Student: The target is a bacterial mRNA interferase, with this sequence: MKRGEIWWVSLDPTQGSEIKKIRPCLVLTNDTLNRLRKTVFVVPLSTAAKSHPPITVEVVCQNKPAVAIVDQVRAVGKHRLKSKIEQSSVKTFTTVTKALSDILEIA

The starting minibinder has this one: DADDAFDAILTIFVQLLKDAGSKSSGSYRSRFLRRFDKWAKDGPESAEAFVKAFLKEVEKDKSADAKTMKRQLKALKRFVRMVQKSKKQ

Where do they meet?

Tutor: Mainly along binder helices 1 and 4. They cover a hydrophobic target surface that includes L28, F41, V73, L100, I103, L104 and I106, bordered by the target's charged R3, D71 and E105. The structures and binding effects are all computed, so experiments might tell another story.

Student: Taking the starting binder as the reference, what do the swaps D7P+F79M do?

Tutor: Predicted binding is about the same, so the reference stays. In helix 4, methionine keeps the ring's contacts with target I103 and L104 but loses V70, D71, V73 and L100. In helix 1, proline trades a salt bridge with target R37 for packing against L36. New contacts elsewhere may compensate.

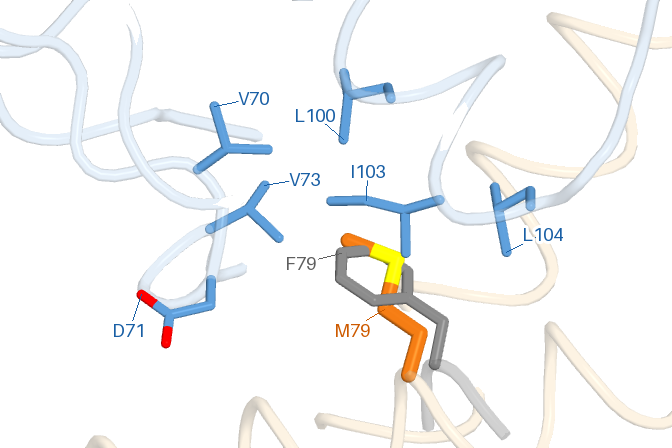
F79M, with the old side chain gray, the new one orange, and target V70, D71, V73, L100, I103 and L104 blue. Each close-up shows one of several predicted models, with close polar atoms joined by dashes; the text follows the consensus of the predictions, so the two can differ.

Student: And F79E+S86L?

Tutor: This candidate is predicted to weaken binding greatly. Glutamate reaches the same target residues as methionine, I103 and L104, but burying a charge there is probably costly. Further along helix 4, position 86 shifts from target D71 to Q72, and binder M82 and V83 also lose D71.

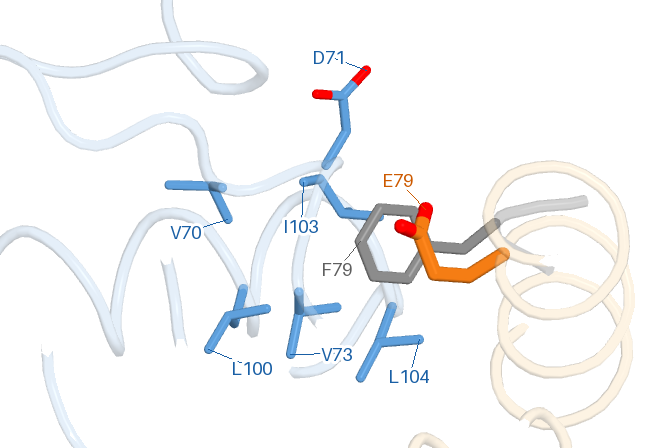
F79E among target V70, D71, V73, L100, I103 and L104.

Student: What about Q15M+A20R, in helix 1?

Tutor: The pair is predicted to strengthen binding and enters the reference. M15 gives up hydrogen bonds to the target backbone to lie against target R3, L28 and T29. Where alanine only grazed the target's tail, R20 packs against I106 and A107 and hydrogen bonds to their backbone and to target S101. Either swap could be responsible.

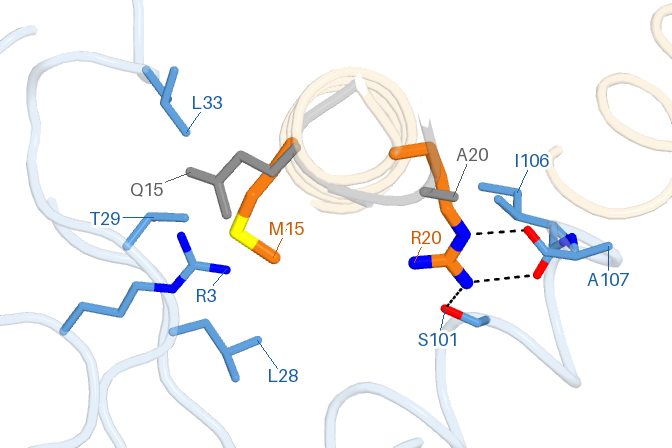
Q15M+A20R with target R3, L28, T29, S101, I106 and A107.

Student: How does D7H+M82I fare?

Tutor: It leaves predicted binding essentially unchanged and isn't kept. Position 7, now only brushing target F41, brushes R37 instead. The shorter, branched I82 loses target I55 and scarcely reaches D71, suggesting that methionine's packing there is dispensable.

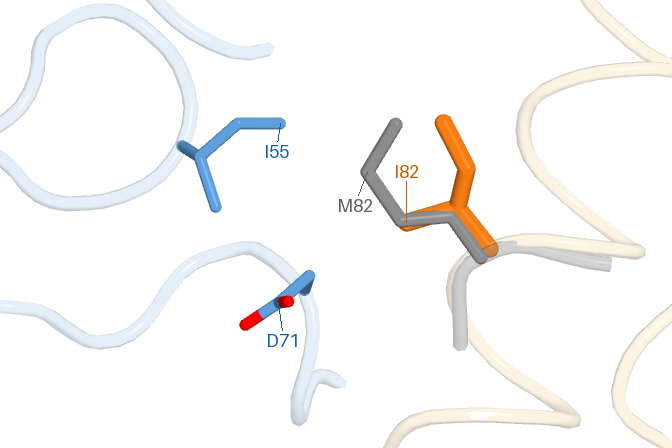
M82I beside target I55 and D71.

Student: What comes of T11F+I12V+K41A?

Tutor: Binding is predicted to strengthen, making this the reference. In helix 1, F11 retains target F41 and adds D31, while the smaller V12 releases F41 but holds target L28 and L100. A larger side chain beside a smaller one may fit this patch better, though no swap is isolated. Position 41, in binder helix 2, has no lasting contact either way.

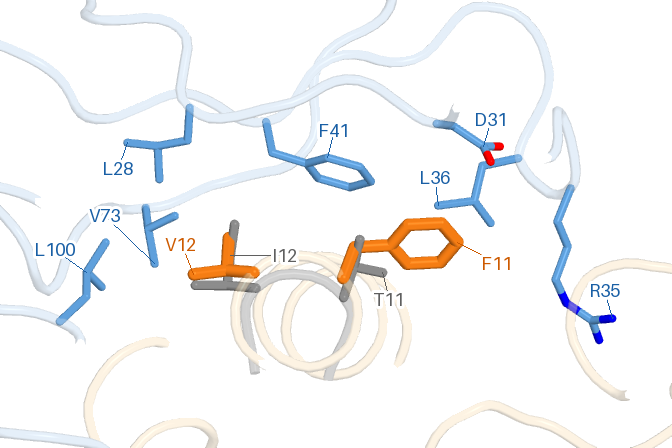
T11F+I12V with target L28, D31, F41 and L100.

Student: And G43E+S86R?

Tutor: They are predicted to weaken binding sharply. In the reference, the backbone of loop residue G43 hydrogen bonds to target R35, and S86 rests on target D71. The candidate cannot be placed reliably, so its contacts are unknown. Perhaps the loop needs glycine's flexibility.

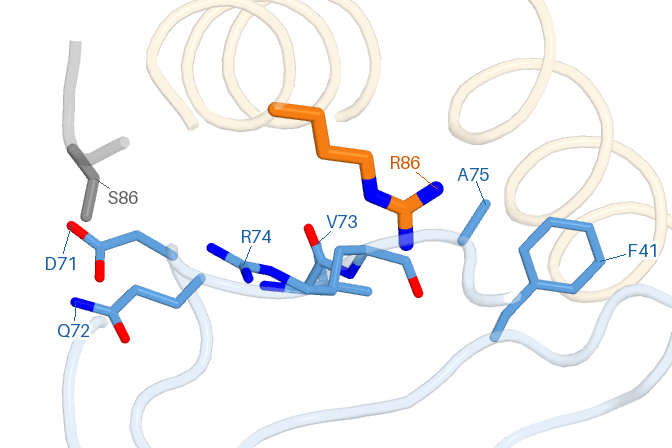
S86R, overlaid on the reference pose, near target D71, Q72, V73 and R74.

Student: What if the combination is R31K+D42E+S86R?

Tutor: That is predicted to weaken binding, though less severely. R86 adds a salt bridge with target D71 and packing against Q72. Loop position 42 loses a faint touch on target R35, and position 31 in helix 2 stays off the interface. These contacts don't explain the decline.

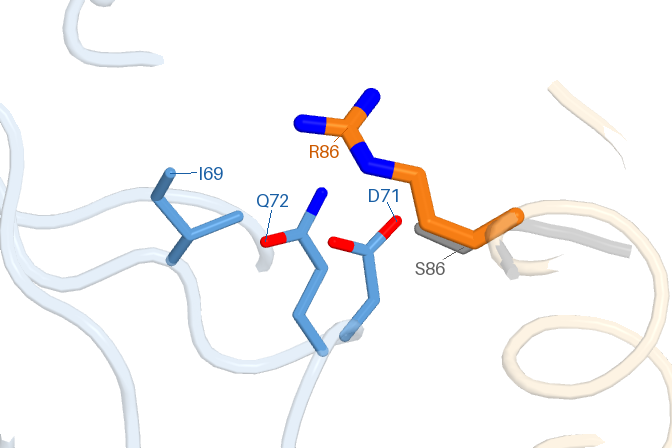
S86R beside target I69, D71 and Q72.

Student: How about L16A+A75S+K87Y?

Tutor: The model predicts weaker binding. Alanine in helix 1 gives up leucine's packing against target L100 and I106, and binder R20 loses I106 too. In helix 4, S75 adds a hydrogen bond to target E105, and Y87 newly reaches target Q72, V73 and R74. The lost hydrophobic packing plausibly outweighs those additions.

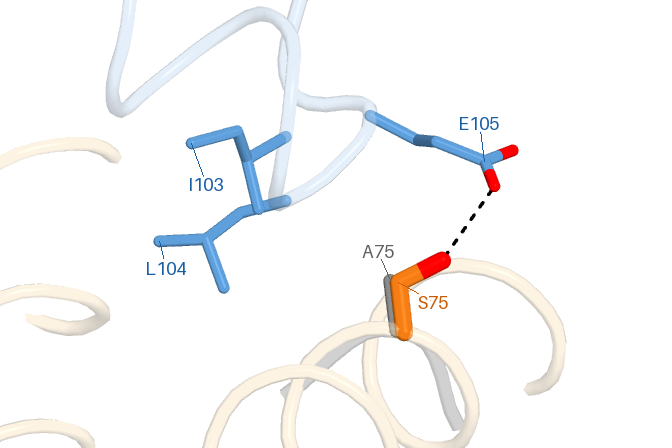
A75S with target I103, L104 and E105.

Student: What happens with A8G+L16V?

Tutor: Predicted binding weakens greatly. A8 sat against target F41 and R74, whereas glycine hardly meets F41 and may destabilize helix 1. V16 keeps target I106 but exchanges L100 for S101. Both swaps remove nonpolar bulk, and their effects can't be separated.

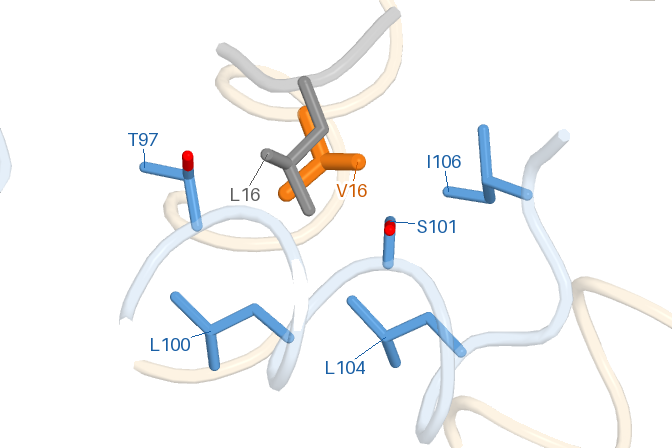
L16V among target T97, L100, S101, L104 and I106.

Student: And A2P+K85R+S86R?

Tutor: No real change in binding is predicted, and the reference stands. Positions 2 and 85, near the binder's ends, make no steady contact before or after. R86 again pairs with target D71, but an exposed salt bridge often gains little, because water already solvates both charges.

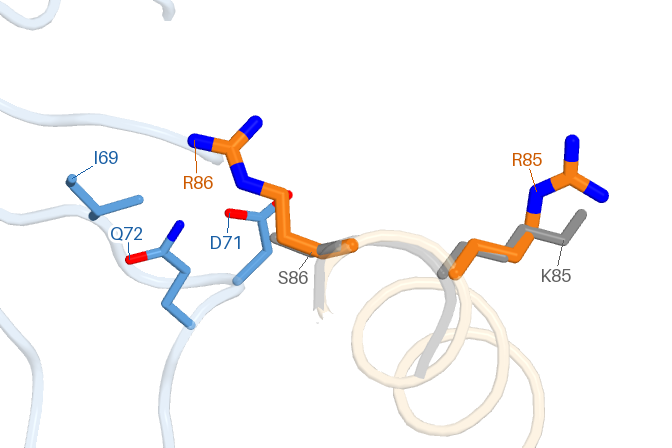
K85R+S86R near target I69, D71 and Q72.

Student: What does F36N+E45R+F79W do?

Tutor: It is predicted to weaken binding drastically, with no dependable pose. Previously F36 in helix 2 skimmed target L33, the loop backbone at E45 bonded to target R35, and F79 filled the patch around target L100. Tryptophan may be too bulky, or asparagine may unsettle the binder's fold.

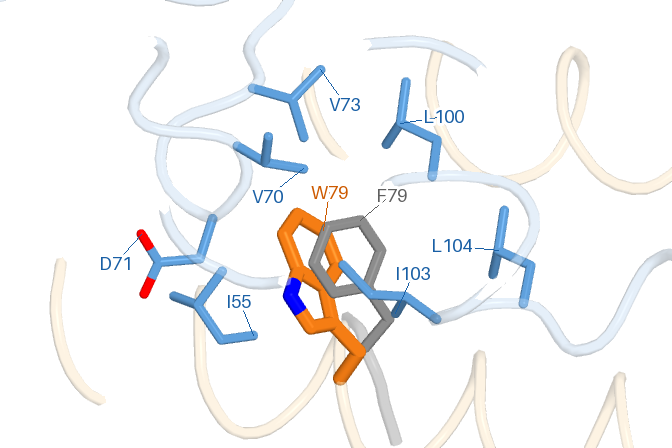
F79W, overlaid on the reference pose, with target V70, D71, V73, L100, I103 and L104.

Student: How does K77M+S86R compare?

Tutor: Predicted binding holds level, so neither is adopted. Position 77 in helix 4 stays out of contact, and R86 makes its usual bridge to target D71. Since R86 appears in two neutral candidates, its partners, notably G43E, are the likelier causes of the earlier declines.

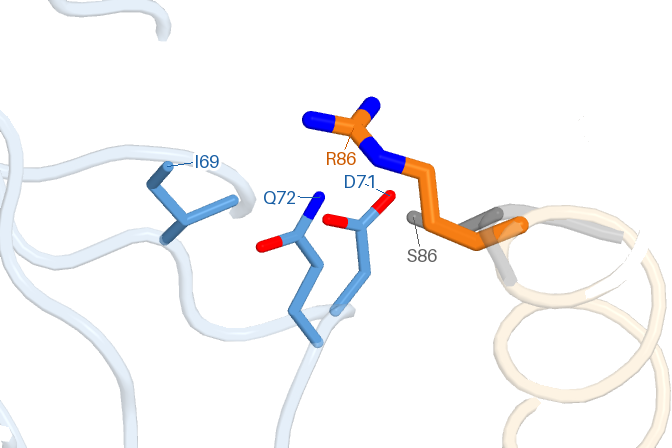
S86R with target I69, D71 and Q72.

Student: And R20F+D37E+R78V?

Tutor: Much weaker binding is predicted. Phenylalanine cannot supply arginine's hydrogen bonds to target S101 and the tail backbone, and only grazes them. V78 in helix 4 loses the salt bridge to target E105, while position 37 in helix 2 loses a marginal contact with target L33. Removing the arginines probably matters most.

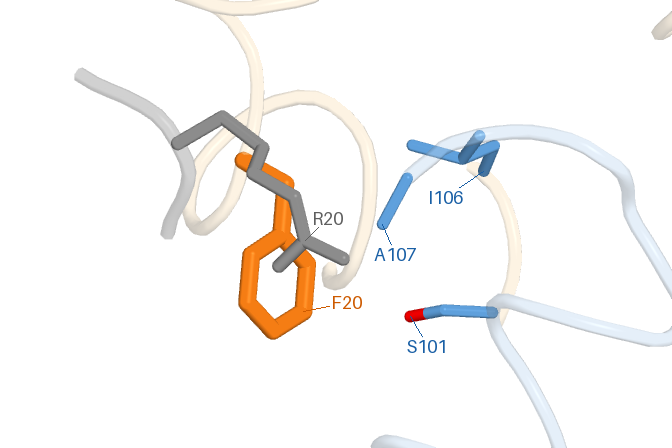
R20F beside target S101, I106 and A107.

Student: What about D7E+F13Q+F79P?

Tutor: This set is predicted to weaken binding severely, and no trustworthy placement emerges. In the reference, D7 meets target L36, F13 covers target L104 and I106, and F79 also touches L104. Both rings disappear, and proline probably disrupts helix 4 as well.

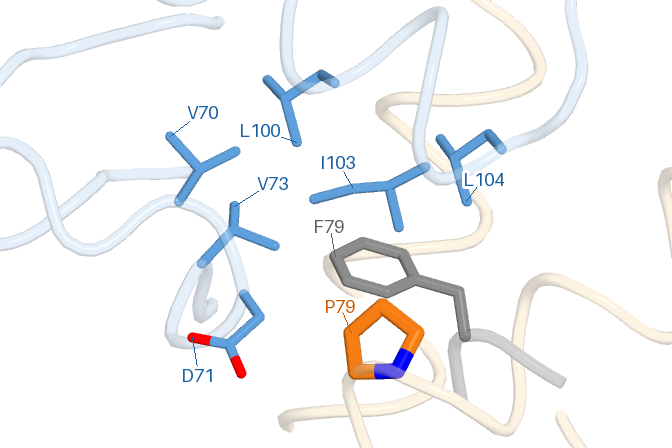
F79P with target V70, D71, V73, L100, I103 and L104.

Student: Where does A8V+F11H+R20Q land?

Tutor: About even in predicted binding, so it isn't carried forward. V8 adds target V73 and A75 to alanine's contacts. H11 keeps target F41 but loses D31, and Q20 retains only packing against target I106. The gain at position 8 may offset those losses, and R20 is evidently replaceable in this setting.

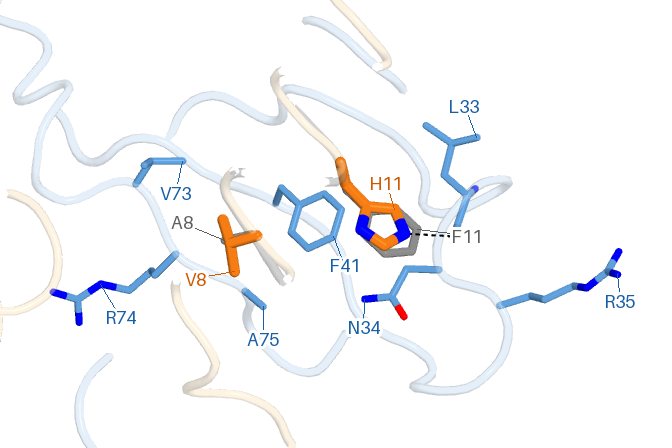
A8V+F11H near target L33, F41, V73, R74 and A75.

Student: And A40L+A75H+M82Y?

Tutor: Together they are predicted to weaken binding substantially. H75 and Y82 add hydrogen bonds to target E105 and D71, respectively, and position 40 in helix 2 moves from target L33 to L36 and R37. However, binder Q72 loses packing on the target's tail, and binder R78 loses its salt bridge. The larger side chains may crowd a close fit.

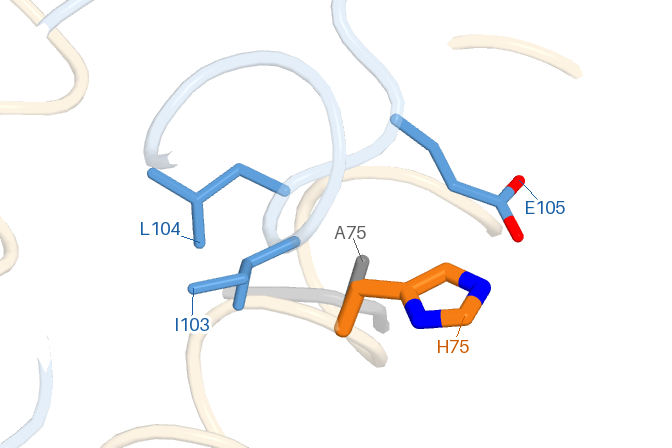
A75H beside target I103, L104 and E105.

Student: What does F6W+L76V give?

Tutor: Much the same predicted binding, leaving the reference in place. Position 6 in helix 1 remains off the interface. V76 in helix 4 packs against target L104, which leucine only brushed, while binder Q72 loses target I106.

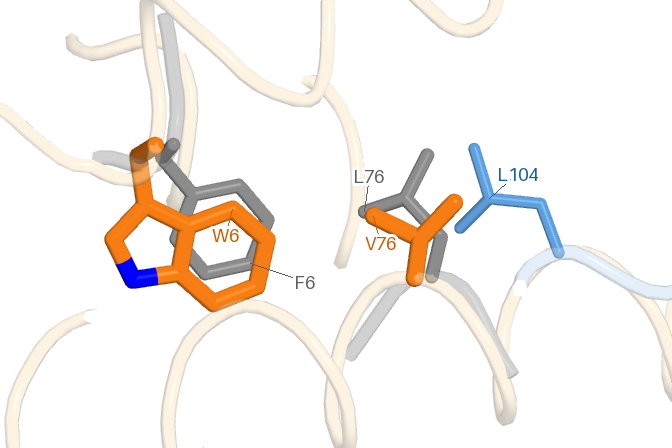
F6W+L76V with target L104.

Student: Which design is best overall?

Tutor: The one carrying T11F+I12V+Q15M+A20R+K41A, which is predicted to bind far more strongly than the start: DADDAFDAILFVFVMLLKDRGSKSSGSYRSRFLRRFDKWAADGPESAEAFVKAFLKEVEKDKSADAKTMKRQLKALKRFVRMVQKSKKQ

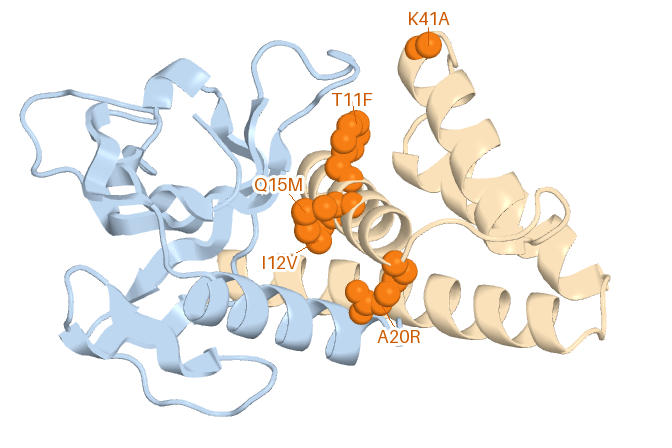
The final complex, with the target pale blue, the binder pale orange and the side chains changed from the start as orange spheres.

Student: So what does this target want from a binder?

Tutor: The predictions favor a hydrophobic face on helix 1: A8 and F11 against target F41, V12 and M15 against target L28, and F13, L16 and L17 over the patch formed by target L100, L104 and I106. On helix 4, F79 spans the hydrophobic center, although methionine is tolerated in one combination.

Around that, they favor polar partners: binder D19 for target R3, binder R20 for the target's tail backbone, and binder R71, Q72 and R78 for target E105. The binder's backbone at W39, G43 and E45 holds target R35.

The cautions are inferred from combined swaps: avoid charge, proline or extra bulk at binder position 79, shrinking 8 or 16, crowding 75, replacing G43, or removing R20 and R78 together. Extra polar contacts, such as R86's salt bridge, need not strengthen predicted binding.